Q: What is the target, and where does the binder sit?

A: The target is a bacterial ADP-ribose pyrophosphatase. A nanobody is modelled against a site of strands, loops and helices, where a hydrophobic patch is bordered by charged side chains. All structures and outcomes here are computed predictions, not measurements.

Q: Here is the target sequence: MHPGPRRSRGAPLIVKSPAVGVGGLIIRPDGRVLVVRRAHPPGAGSWSLPGGKVRPGERLQEALRREMLEETGLSVLVGPLLDVVEVLREGFHYVVIDYLCTPLGDADMARASDDASELRWVTEQAAQSEDLGLTPEVLRVIDRGLTAWSGTLDEQD

The starting nanobody, our first incumbent, is: QVQLVESGGGLVQPGGSLRLSCAASGFTFSDFFMNWYRQVPGQGLEWVTSINIVSHPNYADSVKGRFTVSRDNPKSTVSLQMNSLKPEDTGVYYCMASDEFLWDLEHWGQGTQVTVSS

Structure prediction before any mutation:
């Protein structure tokens, strides 16, 4: 568990090959969005969108459906791409691809996995509050997703 | 060269207060979650608190209400105000920087000793 203080002293940084992650903005019919609370350190208690790493040989939408099911218990329809987040840190390179998702079946059946301590359906206003501490990247995805979702509701009507 | 340097530890009586500080260099401080961990004698490493890039804190249950974490991005420092200290809080306190997306990316400090004893 503990990598130890010795890891940070004088070691050269090694740039790893880019890795890919996916995130899902799951919007229920009433317009609330699903956020997950991280269960384990580092970052225990932090709220974000459900998501995770793409596996070798896995298509992006396959990874997204798998991660939504694993983290939230929900099967989802995958909608449009909302954002691409590039994360460049010393020795690491990550690309996170966020999609709009809608639940297949009953959104009330959502449940936290072992990796999440809590799930919450939040309104846009609640997401913007400082109580959750959502980062600007997450808030941008929520804004883009609600805009896109509202457009599809207009077409249905 | 990434460095995190903790300071402010010391000996204090039960019920007292200490303020720890961690000075960071060699990376973009404002992009990282900042964390405090402690090594308690006879126990493993224990997470104490985190503060994210928008200064939103989270605390372990054992320290909620007694400890306050804060960050100063222009100065690249994170601080831990520890009030109502108990002998159980005795340990070596480590500062750690982590990433929102790359949770396995960790930069650790050297630690500072806190001793709560009469």
């Amino acid at each position: 568990m503990h990598p130890g203080p010795r890891r940070s002293r004088g070691a050269p940084l090694i740039v790893k090959s880019p890795a890919v992650g996916v995130g899902g903005l799951i919007i229920r019919p009433d317009g609330r969005v699903l956020v997950v609370r991280r269960a384990h350190p580092p970052g225990a208690g932090s709220w974000s969108l459900p998501g995770g790493k793409v596996r070798p040989g896995e298509r992006l939408q396959e990874a997204l459906r798998r991660e939504m099911l694993e983290e939230t218990g929900l099967s989802v329809l995958v909608g449009p791409l909302l954002d691409v987040v590039e994360v460049l840190r010393e020795g690491f390179h990550y690309v996170v691809i966020d999609y709009l998702c809608t639940p297949l079946g009953d959104a009330d059946m959502a449940r936290a996995s072992d990796d999440a301590s809590e799930l919450r359906w939040v309104t846009e206003q609640a997401a913007q509050s400082e109580d959750l501490g959502l980062t600007p990247e997450v808030l941008r995805v929520i804004d883009r997703g609600l805009t896109a979702w509202s457009g599809t509701l207009d077409e249905q009507d | 060269q990434v460095q995190l340097v903790e300071s402010g530890g010391g000996l204090v009586q039960p019920g007292g207060s200490l303020r720890l500080s961690c000075a960071a260099s060699g990376f973009t401080f404002s992009d990282f979650f900042m964390n405090w961990y402690r090594q308690v004698p006879g126990q493993g490493l224990e997470w104490v608190t985190s503060i994210n890039i928008v200064s939103h804190p989270n605390y372990a249950d054992s320290v909620k209400g007694r400890f306050t974490v804060s960050r100063d991005n222009p100065k690249s420092t994170v601080s831990l105000q520890m009030n109502s200290l108990k002998p159980e809080d005795t340990g070596v306190y480590y500062c750690m920087a982590s990433d929102e997306f790359l949770w396995d990316l960790e930069h650790w400090g050297q630690g500072t000793q806190v001793t709560v004893s009469s």

Tell me whether glutamate in place of Asp104, in its CDR3, leaves binding better or worse.

A: Better, by prediction. Asp104 only grazes target Lys53, whereas glutamate forms a salt bridge with it and rests against target Phe92. The extra methylene probably supplies the reach. This variant becomes the incumbent.

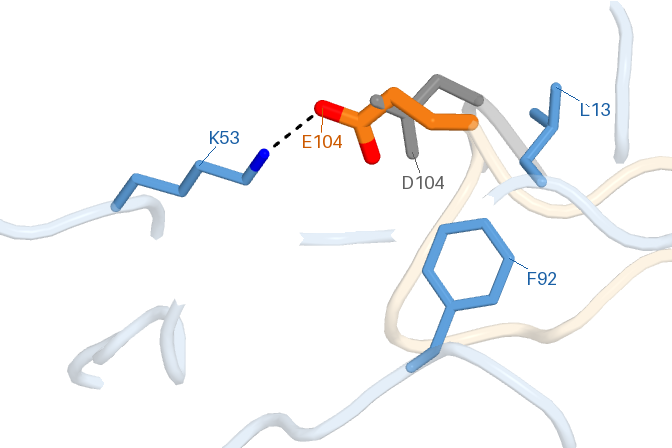
Glutamate (orange) in place of Asp104 (gray), with target Lys53 and Phe92 (blue). The close-ups each come from a single predicted structure, whose polar contacts are dashed; the description keeps to bonds found in a majority of the models.

Q: What happens with methionine in place of Phe33 and histidine in place of Phe101?

A: Predicted binding improves, and both carry forward. In CDR1, Met33 keeps target Gly43 but loses Ser46. In CDR3, His101 gives up target Val85, stays against Val87, Tyr94 and Val96, and hydrogen-bonds to Glu137. A polar ring may suit this border between greasy and charged surfaces, though neither substitution is tested alone.

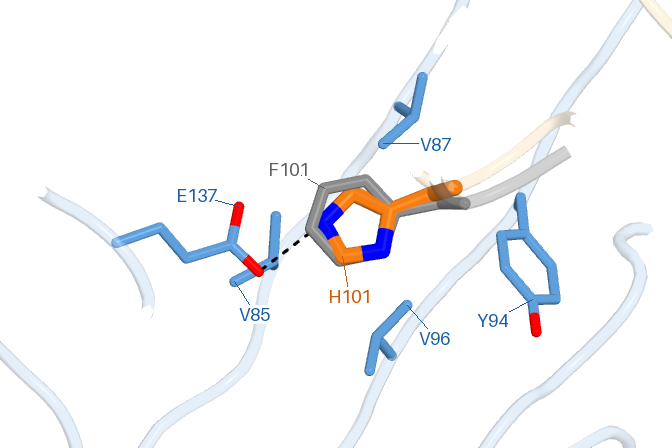
Histidine in place of Phe101, with target Val87, Tyr94, Val96 and Glu137.

Q: Is the variant with arginine in place of Glu106 predicted to bind more strongly?

A: No, it is predicted to bind far more weakly. Glu106, in CDR3, only brushes target Arg6 and Pro42, and the variant cannot be placed reliably. Repulsion from that target arginine is one possible cause.

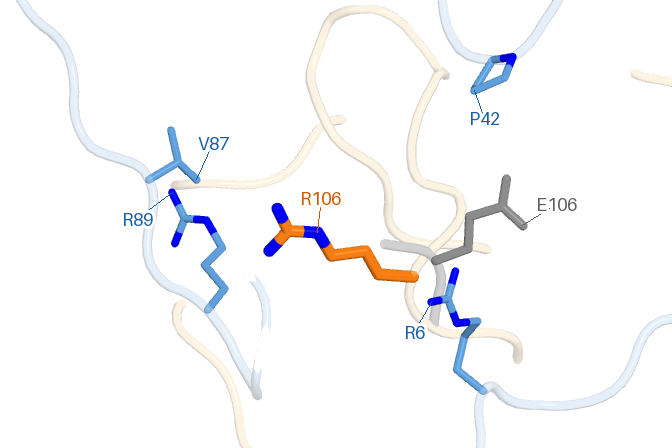
Arginine in place of Glu106, overlaid on the incumbent's pose, with target Arg6 and Pro42.

Q: True or false: phenylalanine in place of Glu106 would outperform the incumbent.

A: False, the two roughly tie in the prediction, so Glu106 stays. The ring meets target Glu90 and Phe92, but binder Asp99 loses its salt bridge to target Arg89, and binder Leu105 loses its packing. Gains and losses may cancel.

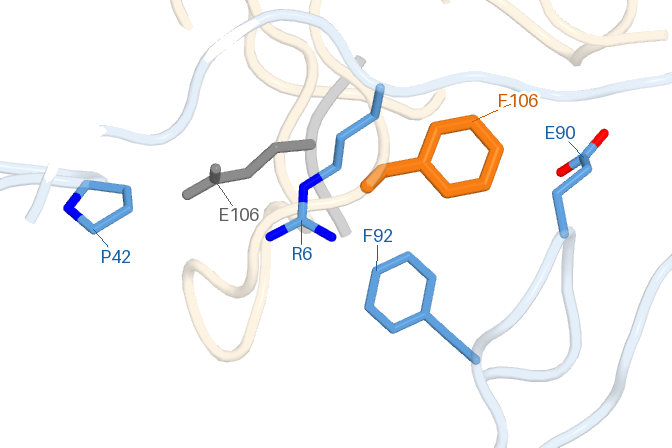
Phenylalanine in place of Glu106, with target Glu90 and Phe92.

Q: Would you keep or drop valine in place of Ile53, phenylalanine in place of Leu102 and aspartate in place of Glu104?

A: Drop them; predicted binding suffers. Val53 in CDR2 still touches target Thr135, and Asp104 still pairs with target Lys53. However, Leu102 in CDR3 lies against target Val87, Phe92 and Tyr94, while phenylalanine finds no lasting contact. The ring may fit poorly, though the other substitutions could contribute.

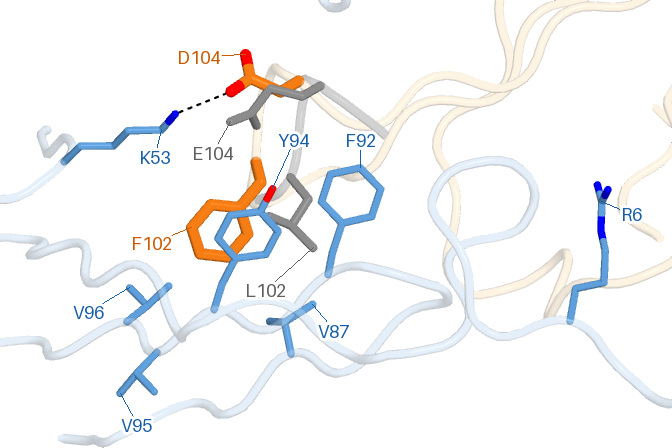
Phenylalanine in place of Leu102 and aspartate in place of Glu104, with target Lys53, Phe92 and Tyr94.

Q: Is binding better or worse with serine in place of Asn58, arginine in place of His101 and aspartate in place of Glu104?

A: Far worse, as modelled. Ser58 in CDR2 hydrogen-bonds to the backbone of target Ala44, and Asp104 keeps its salt bridge. Arg101 pairs with target Asp98 and Glu137 but leaves Val87 and Tyr94. The binder shifts and its Asp99 loses target Arg89, which the new pairs apparently cannot offset.

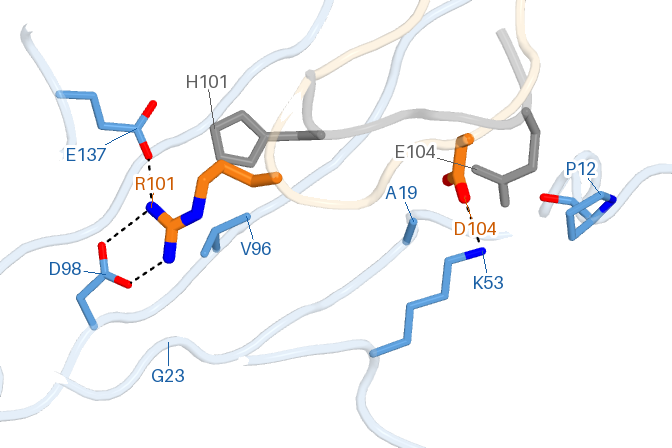
Arginine in place of His101 and aspartate in place of Glu104, with target Lys53, Asp98 and Glu137.

Q: What happens if we go with leucine in place of Asp99?

A: Predicted binding gets much weaker. This CDR3 position trades its salt bridge with target Arg89 for contact with target Tyr94, and binder His101 loses its hydrogen bond. The charge pair probably helps position the loop.

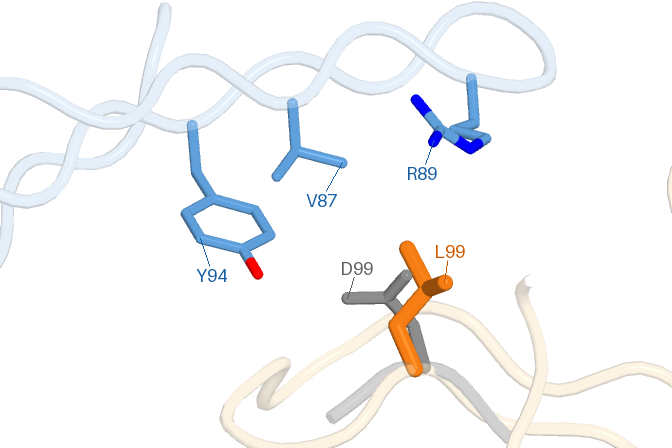
Leucine in place of Asp99, with target Arg89 and Tyr94.

Q: Is stronger binding predicted with proline in place of Asp31, threonine in place of Ser98 and proline in place of Glu100?

A: Yes, the prediction is stronger, making this the incumbent. Pro31 in CDR1 stays against target Arg89 without the former salt bridge. In CDR3, Thr98 grazes target Pro42 as serine does, and Pro100 loses a faint contact with target Thr135. These contacts do not explain the gain; the prolines might stiffen the loops.

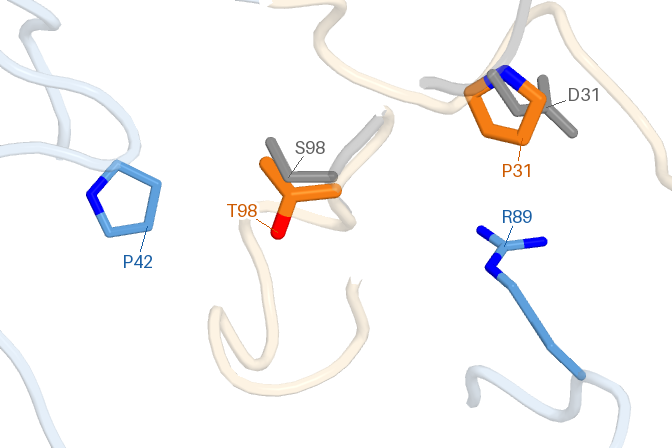
Proline in place of Asp31 and threonine in place of Ser98, with target Pro42 and Arg89.

Q: True or false: glycine in place of Leu102 would outperform the incumbent.

A: False, it is expected to underperform badly. Leucine now rests against target Lys53, Phe92 and Tyr94, while glycine merely skims target Pro42. The binder moves and loses its Asp99 salt bridge, suggesting that leucine's bulk helps seat CDR3.

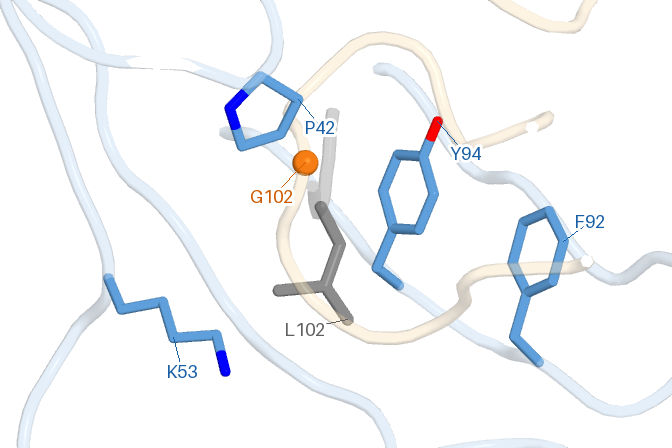
Glycine in place of Leu102, with target Pro42, Lys53, Phe92 and Tyr94.

Q: Would you keep or drop tryptophan in place of Phe32 and proline in place of Glu104?

A: Drop them; computed binding suffers greatly. Phe32 in CDR1 leans on target Arg89 and Glu104 pairs with target Lys53, but the variant has no dependable placement. Proline cannot make that salt bridge, and tryptophan's bulk may also matter.

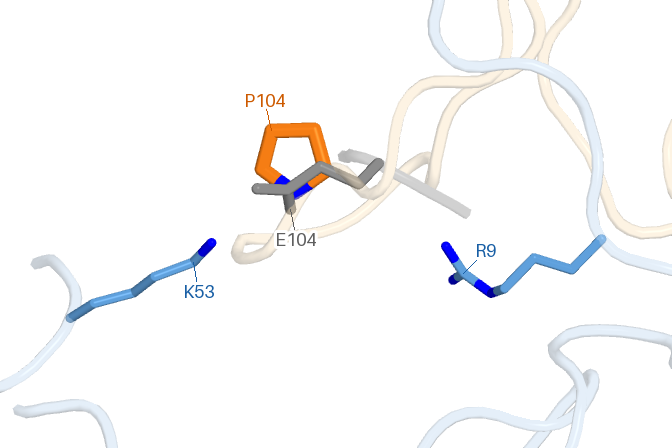
Proline in place of Glu104, with target Arg9 and Lys53.

Q: Tell me whether tyrosine in place of Asn58 and isoleucine in place of Leu102 leave binding better or worse.

A: Much worse, by prediction. Position 58 exchanges target Gly45 for Ala44 and a hydrogen bond to the Asp131 backbone. Ile102 keeps target Phe92 and Tyr94 but swaps Lys53 for Val87. Binder His101 loses target Tyr94 and Val96, so either substitution may disturb the wider fit.

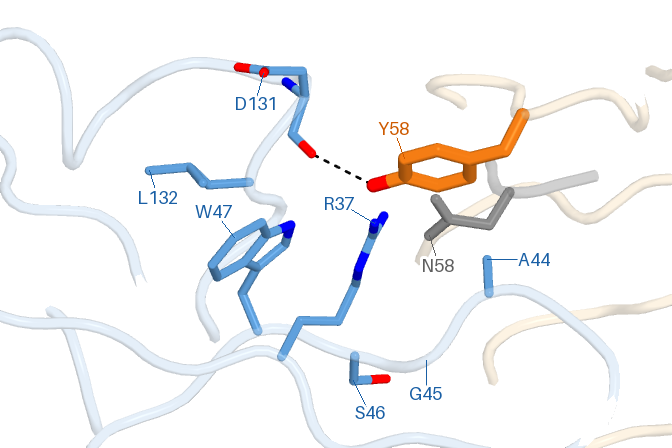
Tyrosine in place of Asn58, with target Ala44, Gly45 and Asp131.

Q: What happens with leucine in place of Asn35, glutamate in place of Thr98 and threonine in place of Leu102?

A: Predicted binding weakens sharply, with no trustworthy structure. In the incumbent, Asn35 in CDR1 lightly touches target Gly43, and Thr98 brushes target Pro42. Small, polar threonine may poorly replace Leu102 against the target's aromatic rings, but the effects cannot be separated.

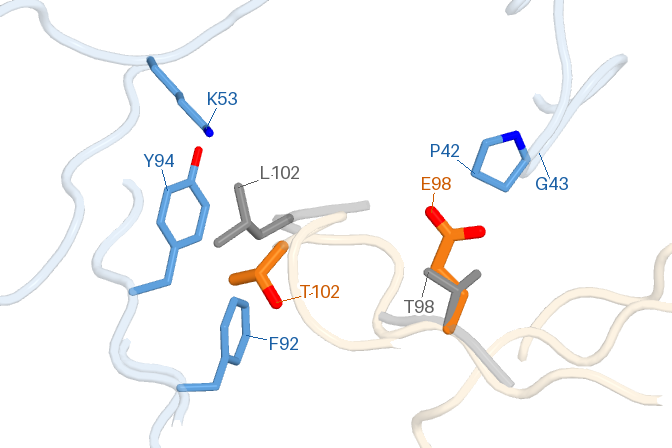
Threonine in place of Leu102 and glutamate in place of Thr98, overlaid on the incumbent's pose, with target Pro42, Phe92 and Tyr94.

Q: Is stronger binding predicted with leucine in place of Asp99, arginine in place of His101 and aspartate in place of Glu104?

A: No, it is modelled as weaker. Leu99 again trades target Arg89 for Tyr94. Arg101 pairs with target Asp98 but abandons Val87, Tyr94 and Glu137, while binder Asp104 retains target Lys53. The losses seem to outweigh the new salt bridge.

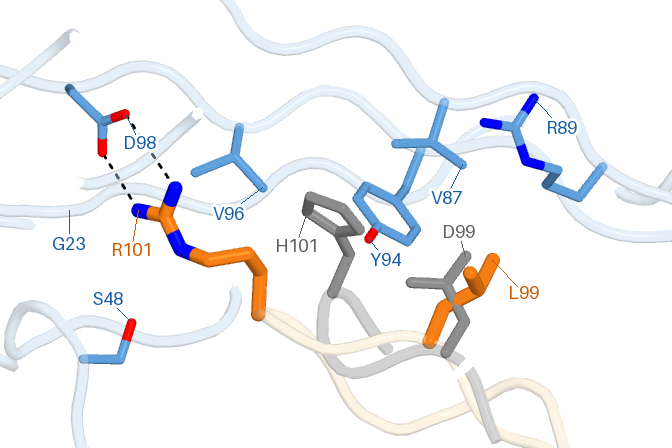
Arginine in place of His101 and leucine in place of Asp99, with target Arg89, Tyr94 and Asp98.

Q: True or false: leucine in place of Pro31, arginine in place of Asn35 and leucine in place of Asp99 would beat the incumbent.

A: False, the prediction falls far short, and the binder's position is uncertain. Pro31 and Asp99 both engage target Arg89 in the incumbent. Removing the acid is harmful alone, so it probably contributes here.

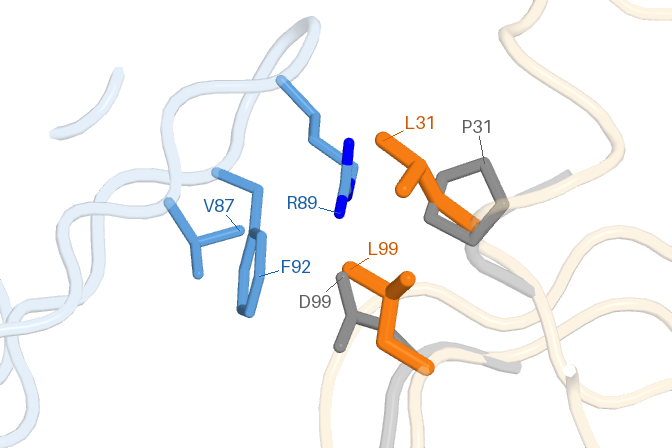
Leucines in place of Asp99 and Pro31, overlaid on the incumbent's pose, with target Arg89 and Phe92.

Q: Would you keep or drop valine in place of Ile53, threonine in place of Val54 and serine in place of Asp99?

A: Drop them; predicted binding suffers heavily, and no reliable complex emerges. The incumbent's Ile53 and Val54 cover target Gly133, Thr135 and Pro136. Less hydrophobic packing there may compound the loss of the binder's Asp99 charge.

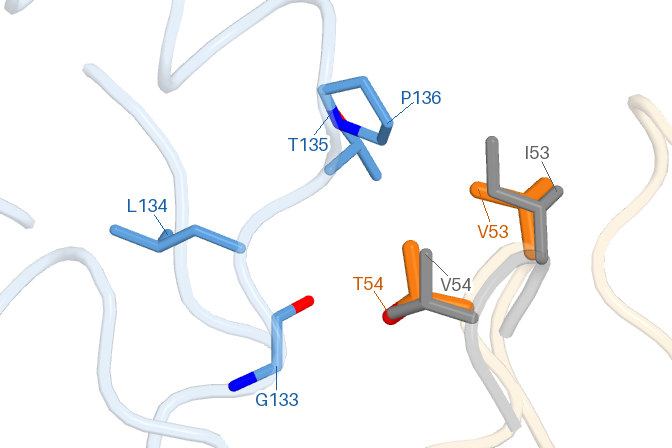
Threonine in place of Val54 and valine in place of Ile53, overlaid on the incumbent's pose, with target Gly133, Thr135 and Pro136.

Q: Does aspartate in place of Glu104, alone, leave binding better or worse?

A: Far worse, as computed, with no settled placement. Glutamate probably reaches target Lys53 more comfortably. Yet aspartate makes that bridge in some combinations, so reach does not fully explain a loss this large.

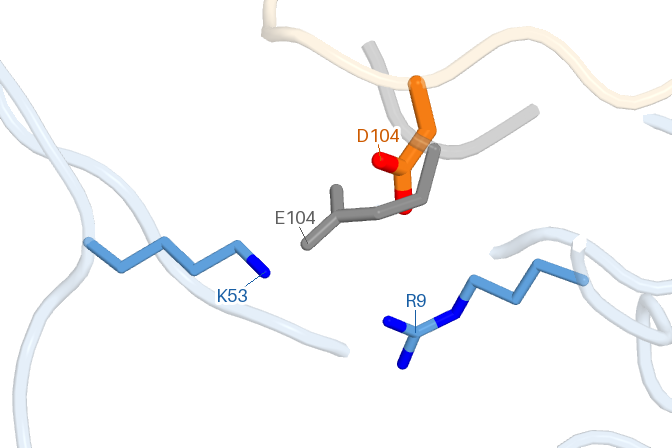
Aspartate in place of Glu104, overlaid on the incumbent's pose, with target Arg9 and Lys53.

Q: What happens if we go with aspartate in place of Trp103?

A: Modelled binding gets far weaker. This CDR3 tryptophan spreads across target Arg38, Pro42 and Gly43, whereas aspartate only pairs with the arginine. A salt bridge apparently cannot replace that broad surface.

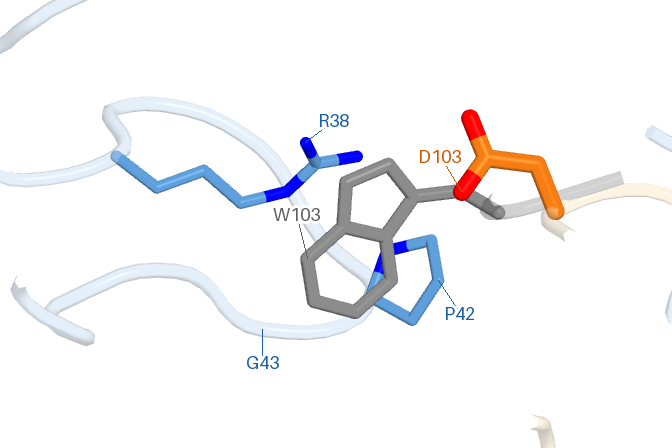
Aspartate in place of Trp103, with target Arg38, Pro42 and Gly43.

Q: Is stronger binding predicted with serine in place of Thr98, tyrosine in place of His101 and aspartate in place of Glu104?

A: No, the prediction is weaker. Ser98 still grazes target Pro42. Tyr101 gains target Val85 but loses Tyr94 and the Glu137 hydrogen bond. Binder Asp104 loses its salt bridge, and binder Trp103 leaves target Pro42 and Gly43. Any of these losses could matter.

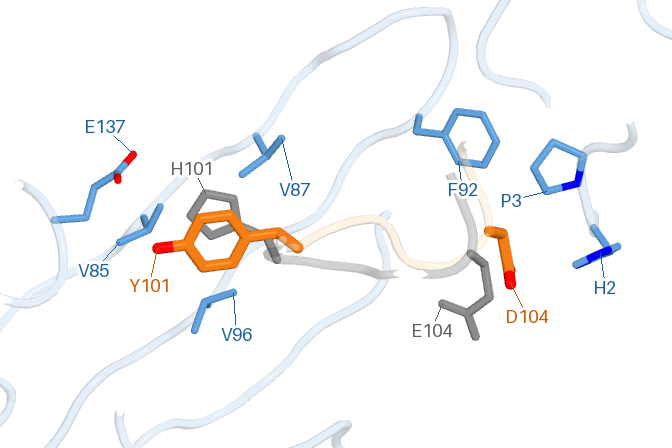
Tyrosine in place of His101 and aspartate in place of Glu104, with target Val85, Phe92 and Glu137.

Q: Which design comes out best?

A: The one carrying Pro31, Met33, Thr98, Pro100, His101 and Glu104. It is predicted to bind far better than the start, with a confidently modelled interface.

Its sequence is: QVQLVESGGGLVQPGGSLRLSCAASGFTFSPFMMNWYRQVPGQGLEWVTSINIVSHPNYADSVKGRFTVSRDNPKSTVSLQMNSLKPEDTGVYYCMATDPHLWELEHWGQGTQVTVSS

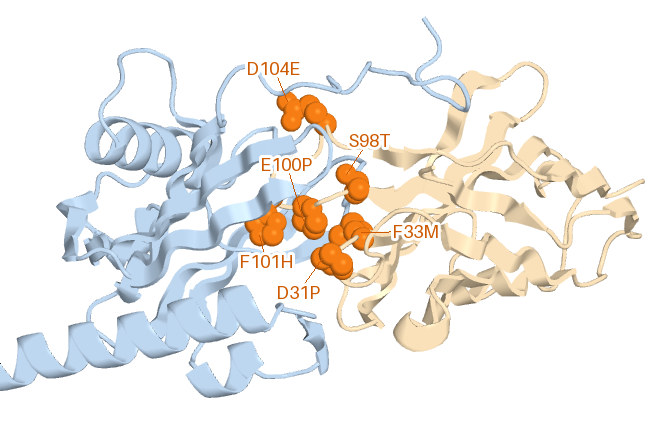
The final complex, with the target pale blue, the binder pale orange and side chains that differ from the start as orange spheres.

Q: What does this target want from a binder?

A: The predictions favor a CDR3 that packs closely between two acids: Asp99 for target Arg89, and the longer Glu104 for target Lys53. Between them, they favor a polar ring at 101 reaching target Glu137, leucine at 102 against target Phe92 and Tyr94, and tryptophan at 103 over target Arg38 and Pro42. Hydrophobic CDR2 residues cover target Thr135 and Pro136, and prolines at binder positions 31 and 100 belong to a favorable combination.

They disfavor removing either acid, shortening Glu104, shrinking Leu102 or Trp103, and arginine at 106. Arginine at 101 also fares poorly, though only seen in combinations. New salt bridges that cost existing packing are not predicted to pay off.